Designing a minibinder against a Streptomyces AMP-binding protein

A helix-borne tryptophan is the most distinctive residue of this site, lying beside a largely hydrophobic strand and a patch of nonpolar helical surface. The target is an AMP-binding protein from Streptomyces, possibly just one domain of it, and the binder has 93 residues. Nothing here is measured in a lab: every structure and every outcome is a computed prediction.

Target sequence: TTFVDLFEQRVRQAPQATAAEFGDHSLTYDQLNTRANQLARWLITQGVGPEKRVAISLPRSLDWLIAVLAVMKSGGA

Starting binder: SPPAAYAYDFDEEGRLLREEPYSPEARPLSPEELAEAGRFFARESRRRRAAPAEIELEDGSVLLLFMGRRSRRRLGRELARRVLGISPEELRQ

The two are predicted to dock like this:
């Protein structure tokens, strides 16, 4: 059982619960999952996959968490 | 709105293979920052165990560096508590 599996199970169990906060901003599990899946699909089209050397730059924010999850989701394909 | 993310793919010698912005707000790395990422991948590719890394850039943004399944699994364990509230005890269940 991977972290992504457990995360997606939590999304199904409590989609509207707050998953993360940064400053005045927050994301529910459903929102976080949706945004991470969108980025993950894009990363896959760019050739990201298991065993690839990937760097992602972004502001420190909730986008950081979206990106980390997206990379983890893209490695499972 | 989409994350202001910029993605980079490197080879095992640290050469840049591809770069693409995810959204129009994404800012590309400078040549110096790209060279630093390249040095990381060249160095870590010669090691048996690679860990994920995070580099704080001068403008306060972050560069996330990933390689291999082991790197991703290690990060997943680190995030279980932060995102799912799973303690080490719960993880062992």
């Amino acid at each position: 059982t991977t972290f992504v599996d457990l995360f997606e199970q939590r999304v199904r169990q409590a989609p509207q619960a707050t998953a993360a906060e940064f400053g005045d901003h927050s994301l529910t599990y459903d929102q976080l999952n949706t945004r991470a899946n969108q980025l993950a699909r894009w990363l896959i089209t760019q050739g990201v996959g298991p065993e690839k050397r990937v760097a992602i730059s972004l502001p420190r924010s909730l986008d950081w968490l979206i990106a980390v999850l997206a990379v983890m989701k893209s490695g499972g394909a | 709105s989409p994350p202001a993310a910029y993605a980079y793919d490197f080879d095992e010698e640290g050469r840049l293979l591809r770069e693409e912005p995810y959204s129009p707000e994404a800012r590309p790395l400078s040549p110096e920052e790209l060279a630093e990422a390249g040095r990381f991948f060249a160095r870590e590719s010669r090691r048996r165990r690679a860990a994920p890394a995070e580099i704080e850039l001068e403008d306060g943004s972050v560069l996330l560096l990933f390689m291999g399944r082991r790197s991703r699994r290690r990060l997943g364990r680190e995030l279980a508590r932060r995102v799912l509230g799973i303690s080490p005890e719960e993880l062992r269940q």

In the starting model, the binder's first and fourth strands flank the target segment from Arg53 to Leu58 and pair with its backbone. The binder's second helix lies over target Phe3, Val68, Met72 and the tryptophan, Trp64. Each trial makes one or more replacements in the best design so far, and these are carried forward only if the prediction improves.

Trial 1. The binder with R18T is predicted to underperform the best design so far, which is the starting design. Binder Arg18, on the second strand, hydrogen-bonds to target Gln46, including its backbone. Threonine keeps no steady contact with the target, probably because it is too short to span that gap.

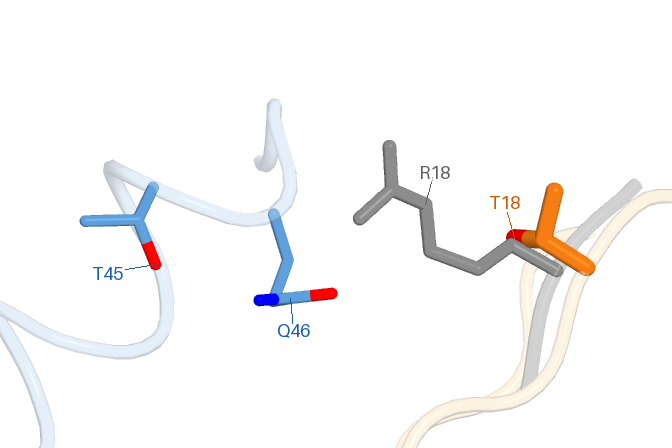
R18T near target Thr45 and Gln46, with the old side chain in gray, the new one in orange and target residues in blue. Here and below, any dashes link polar atoms that lie close in one sampled model; the text goes by what most predictions agree on, which may be fewer bonds.

Trial 2. The variant with R18V and L29F is expected to be less able to bind the target. Valine, like threonine, loses the link to target Gln46. In a binder loop, Phe29 extends leucine's contact with target Ser57 to Ala55 and Ile56, but binder Tyr6 and Phe10 lose their backbone bonds to the target. Either replacement could contribute to the decline.

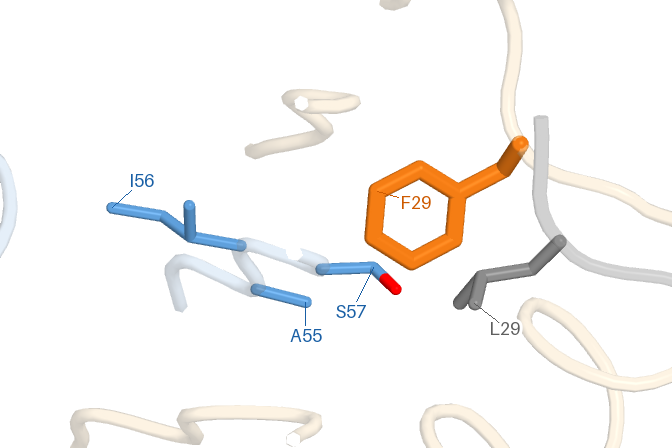
L29F with target Ala55, Ile56 and Ser57.

Trial 3. Should Y8D be adopted, the target is predicted to be held far more weakly. Binder Tyr8, in the first strand, pairs with the backbone of target Ala55 and rests against that residue. With aspartate, the model finds no reliable binding arrangement. A small, charged side chain with little liking for strands is plausibly a poor substitute for an aromatic ring here.

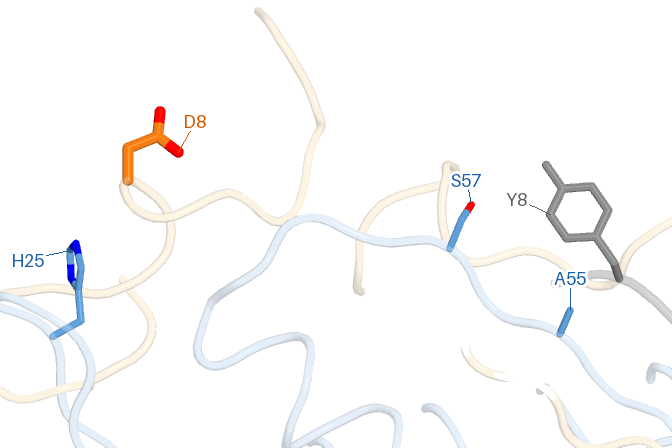
Y8D, laid onto the earlier design's pose, with target His25, Ala55 and Ser57.

Trial 4. The binder with Y22L and F66G is predicted to fall far short of the best design so far. Binder Tyr22, in a loop, covers target Leu39 and Trp42, while binder Phe66, in the fourth strand, pairs with target Val54 and contacts Val71. The variant cannot be placed on the target with confidence. Both aromatic rings are gone and glycine may loosen the strand, but the two effects cannot be separated.

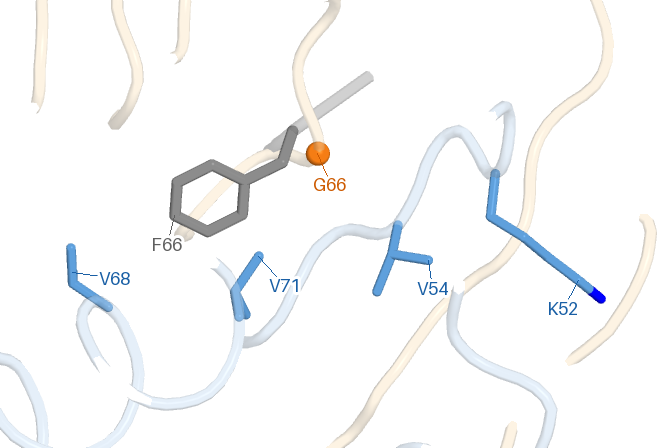
F66G with target Lys52, Val54, Val68 and Val71.

Trial 5. The variant with L75M and R82H is expected to be better able to bind the target, and both replacements are carried forward. Both sit in the binder's second helix. Met75 meets target Val68 and Met72 just as leucine does, while His82 gives up arginine's contact with target Trp64 and only grazes Ala19. Binder Arg72 gains a hydrogen bond to the backbone of target Lys52. The helix may settle more comfortably, though neither replacement can be credited alone.

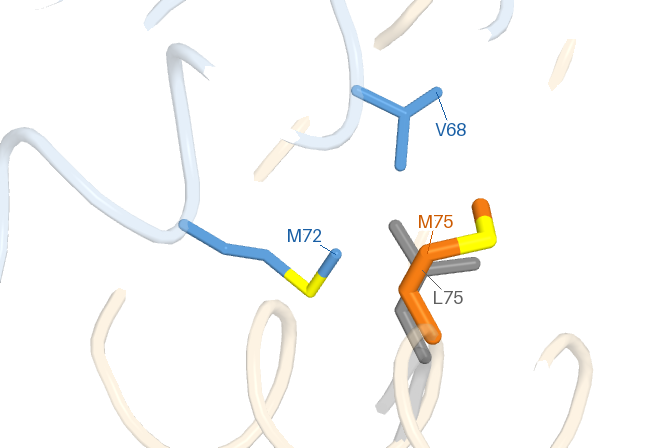
L75M with target Val68 and Met72.

Trial 6. Should L64A be adopted, the modelled hold on the target becomes far weaker. Binder Leu64, in the fourth strand, pairs with the backbone of target Ile56 and fits among Leu58, Trp64 and Val68. Alanine keeps the pairing but reaches only the tryptophan, and binder Ala4, Tyr6 and Ala7 lose contacts too. The small side chain probably leaves a hydrophobic space unfilled.

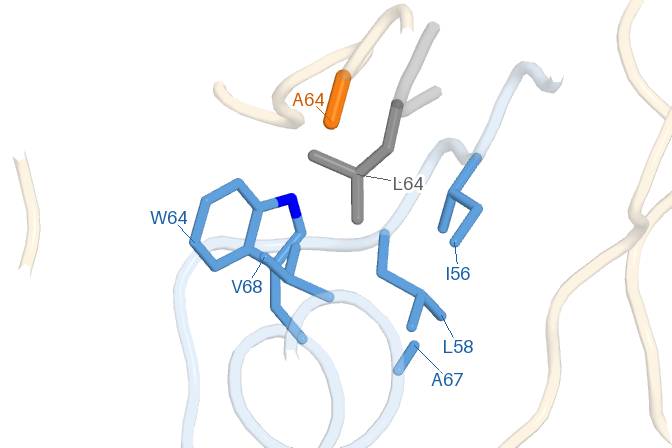
L64A with target Ile56, Leu58, Trp64, Ala67 and Val68.

Trial 7. The binder with R69F and L79V is predicted to underperform the best design so far. At the start of the second helix, binder Arg69 bonds to the backbone of target Pro50 and forms a salt bridge with Glu51; phenylalanine does neither. Further along, Val79 keeps target Phe3 but trades Trp64 for Leu65, Val68 and Leu69. Binder Arg72 also loses backbone bonds to target Pro50 and Lys52. Weaker polar anchoring may matter, although the replacements are not tested separately.

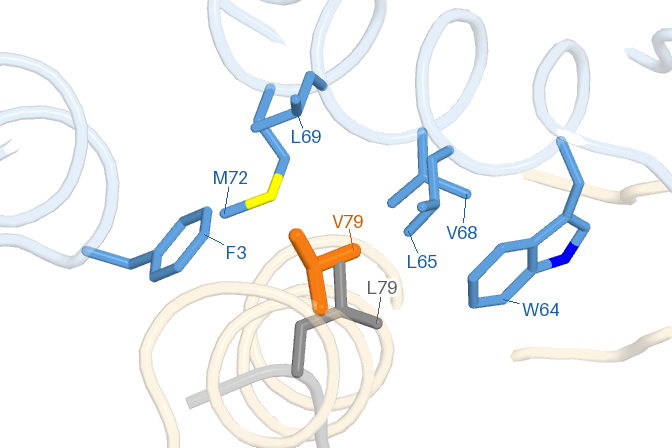
L79V with target Phe3, Trp64, Leu65, Val68, Leu69 and Met72.

Trial 8. The L64W variant is expected to be far less able to bind the target. The new tryptophan keeps the backbone pairing with target Ile56 and touches target Trp64, but loses Leu58 and Val68. Binder Tyr6 also loses its backbone bond to target Ser57. With alanine and tryptophan both faring badly, the space seems to call for a particular fit.

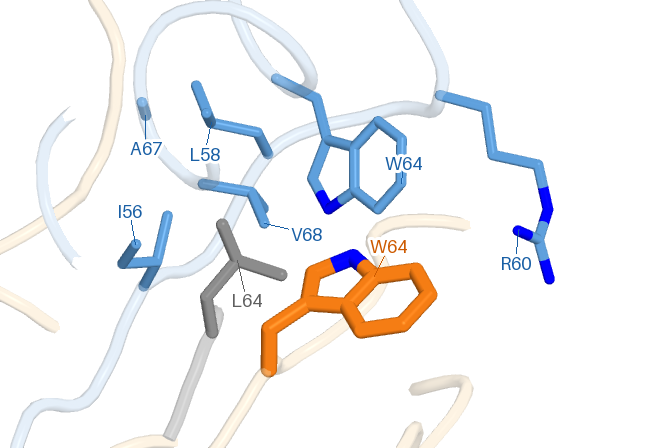
L64W with target Ile56, Leu58, Arg60, Trp64, Ala67 and Val68.

Trial 9. Should L64F be adopted, the target is predicted to be held far more weakly. Phenylalanine retains all of leucine's partners, and the only loss is between binder Leu79 and target Trp64. A rigid ring may crowd that area, but the contacts do not explain so large a drop.

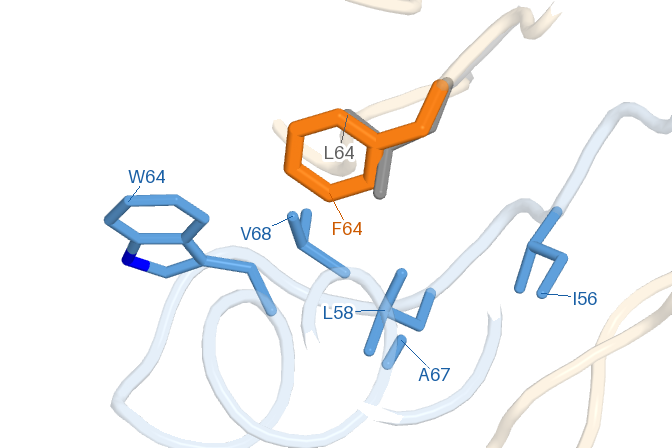
L64F with target Ile56, Leu58, Trp64, Ala67 and Val68.

Trial 10. The binder with E12V and M75I is predicted to do far worse than the best design so far. Binder Glu12, in a loop, forms a salt bridge with target Arg53. Valine merely leans against that arginine, and binder Ser45 loses its hydrogen bond to it as well. Ile75 still meets target Val68 and Met72, though its branched shape is less suited to a helix. Either the loss of polar partners for Arg53 or the altered helix could be responsible.

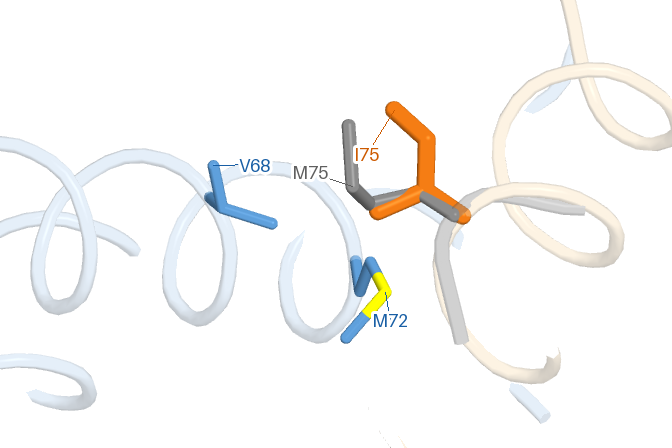
M75I with target Val68 and Met72.

Trial 11. The variant with D11Q and R18H is expected to be far less able to bind the target. Binder Asp11, in the first strand, only brushes target Arg53, and glutamine has no steady partner. His18 loses the bond to target Gln46 and just grazes Arg35, while binder Ala4, Tyr6 and Glu20 also lose contacts. This fits a need for arginine's reach at position 18, but D11Q may share the cost.

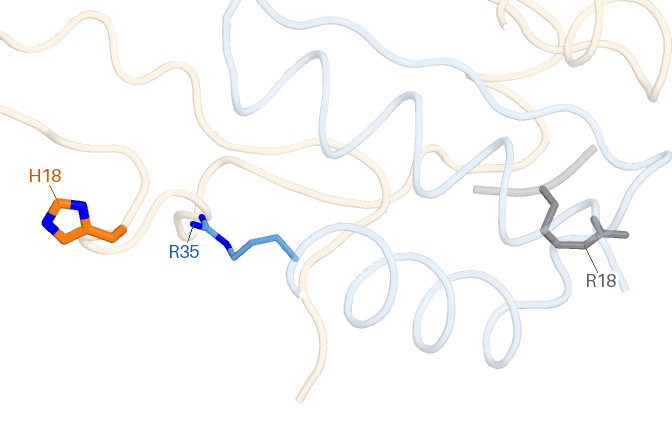
R18H near target Arg35, with the old binder laid onto the new pose.

Trial 12. Should Y6W be adopted, the computed hold on the target is weaker. Either residue at this first-strand position pairs with target Ser57 through the backbone, so the larger ring adds no contact of its own. Elsewhere, binder Met75 gains target Trp64 and binder Phe41 loses Val54. These shifts offer no clear reason for the decline.

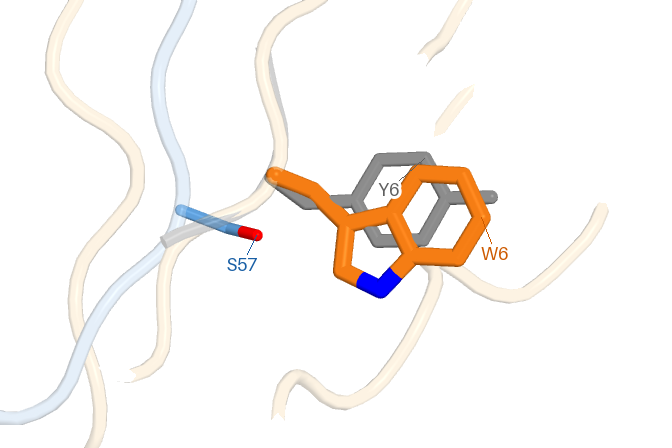
Y6W with target Ser57.

Trial 13. The binder with S45D and L64I is predicted to lag far behind the best design so far. In the binder's first helix, Asp45 turns serine's hydrogen bond with target Arg53 into a salt bridge. Ile64 keeps target Ile56 and Trp64 but loses Leu58 and Val68. The earlier trials at binder position 64 make isoleucine's different shape a likely cause, though the effect of S45D alone is unknown.

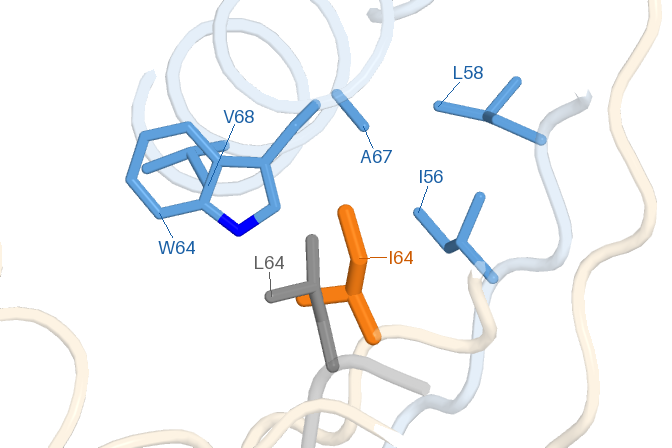
L64I with target Ile56, Leu58, Trp64, Ala67 and Val68.

Trial 14. The A5L variant is expected to be about as able to bind the target, and is not carried forward. Binder Ala5, in the loop before the first strand, sits at the fringe of target Ile56, Ser57 and Leu58. Leucine makes fuller contact with Leu39, Ile56 and Leu58, but binder Phe41 and Leu63 lose target Val54 and Ala55, respectively. The gains and losses may cancel.

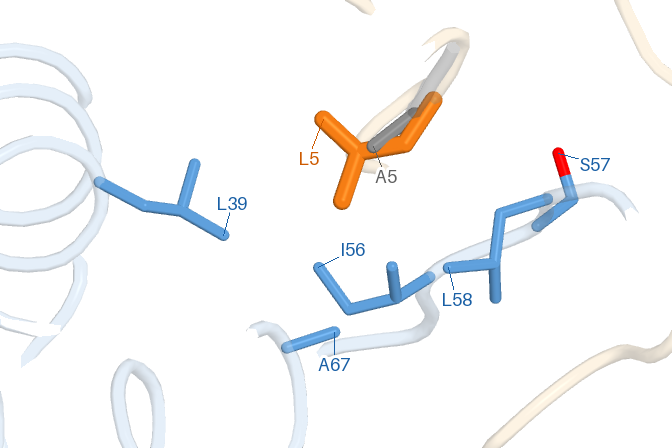
A5L with target Leu39, Ile56, Ser57, Leu58 and Ala67.

Trial 15. Should G76L be adopted, the target is predicted to be held far more weakly. Binder Gly76, in the second helix, makes only glancing contact with target Phe3 and Met72. Leucine presses against both, but binder Val83 loses target Phe3 and Leu65, and binder Leu64 loses Val68. The added bulk probably props the helix out of its close fit.

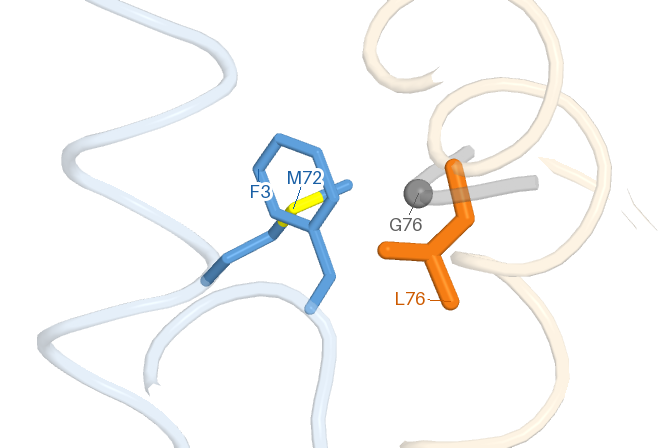
G76L with target Phe3 and Met72.

Trial 16. The binder with L79H is predicted to underperform the best design so far by a wide margin. Binder Leu79 lies against target Phe3 and Trp64, whereas histidine leaves both and meets Ala77 at the chain's end. Binder Phe66, Arg72 and Val83 also lose contacts. A polar ring seems ill suited to this aromatic surface.

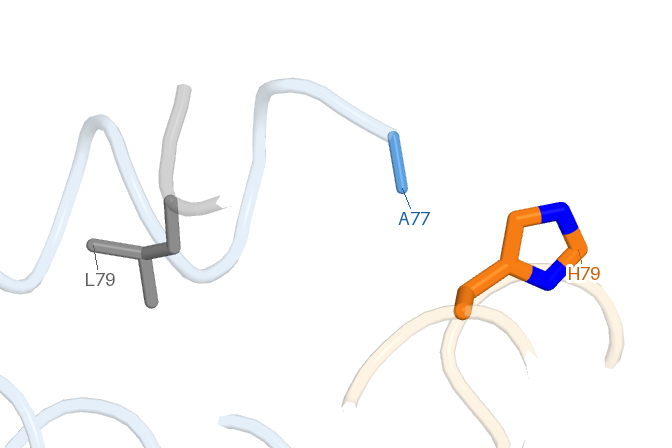
L79H near target Ala77, with the old binder laid onto the new pose.

Trial 17. The S61D variant is expected to be far less able to bind the target. Binder Ser61, at the start of the fourth strand, skims target Leu58, Pro59 and Arg60. Aspartate sits more closely against Leu58 and Pro59 but forms no salt bridge with Arg60. An unpaired carboxylate beside nonpolar residues may be costly, though the contacts alone do not account for the result.

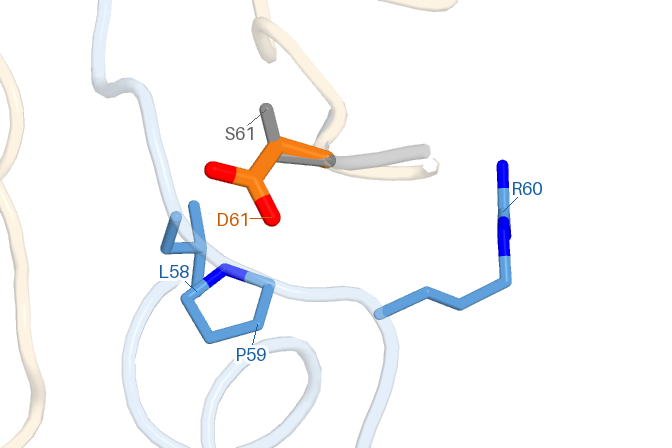
S61D with target Leu58, Pro59 and Arg60.

Trial 18. Should D9R be adopted, the target is predicted to be held more tightly, and the replacement is carried forward. Binder Asp9, in the first strand, scarcely reaches target Lys52 and Arg53. Arginine hydrogen-bonds to the backbone of target Gln46 and lies along Gly47 and Val48. These new contacts apparently outweigh any repulsion from the nearby positive charge of target Lys52.

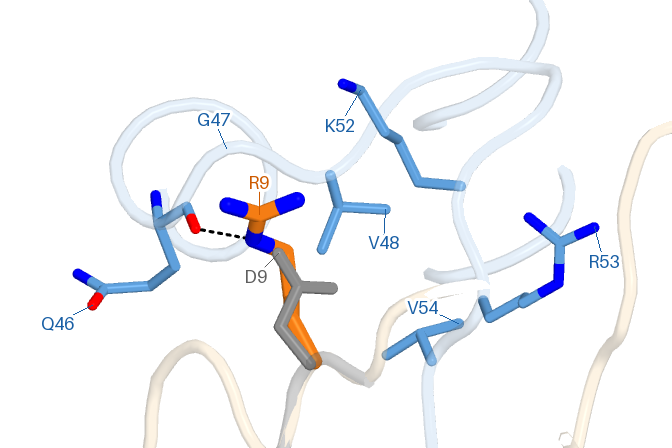
D9R with target Gln46, Gly47, Val48, Lys52, Arg53 and Val54.

Trial 19. The binder with S61R is predicted to roughly match the best design so far, and is not carried forward. Arginine contacts target Leu58 and Pro59, as aspartate does, yet without the penalty. The difference may lie in its opposite charge or in a long, flexible side chain that can carry that charge toward water.

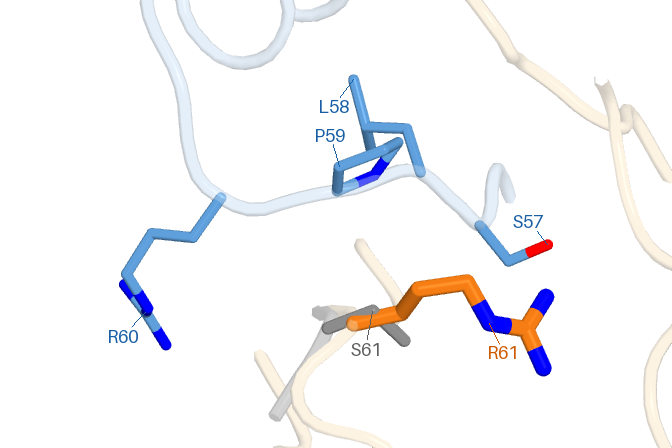
S61R with target Ser57, Leu58, Pro59 and Arg60.

The best design overall comes from trial 18 and carries D9R, L75M and R82H. It is predicted to bind far better than the starting design, and its interface is modelled with confidence.

Final binder: SPPAAYAYRFDEEGRLLREEPYSPEARPLSPEELAEAGRFFARESRRRRAAPAEIELEDGSVLLLFMGRRSRRRMGRELARHVLGISPEELRQ

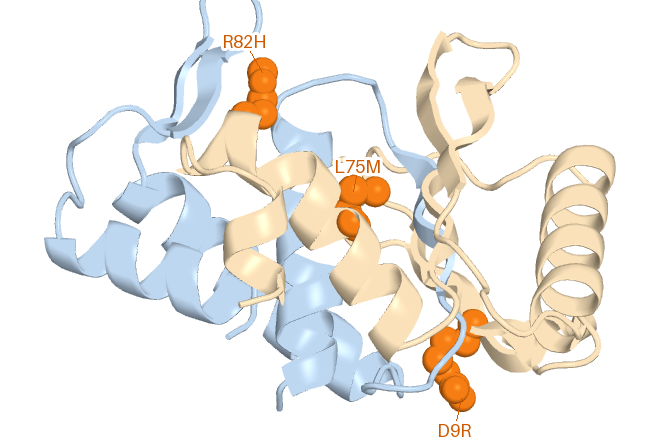
The whole final complex, with the target in pale blue, the binder in pale orange and the side chains that differ from the start as orange spheres.

For this target, the predictions favor backbone pairing along both sides of its Arg53 to Leu58 segment, backed by well-fitted side chains. Leucine is preferred at binder position 64, beside target Trp64, over every alternative tried. Tyrosine suits position 8 over target Ala55, and binder Tyr22 and Phe66 are worth retaining, although they are tested only together. On the second helix, the favored arrangement is glycine at 76, leucine at 79 against target Phe3 and Trp64, and Met75 together with His82.

Around the edge, the models favor long polar side chains: arginines at binder positions 9 and 18 reach target Gln46, and binder Arg69 and Arg72 engage the loop around target Pro50. Binder positions 5 and 61 tolerate leucine and arginine, respectively, without predicted gain. The predictions argue against aspartate at 8 or 61, tryptophan at 6, histidine at 79, a shorter side chain at 18, and bulk at 76, where new local contacts come at the expense of the surrounding fit.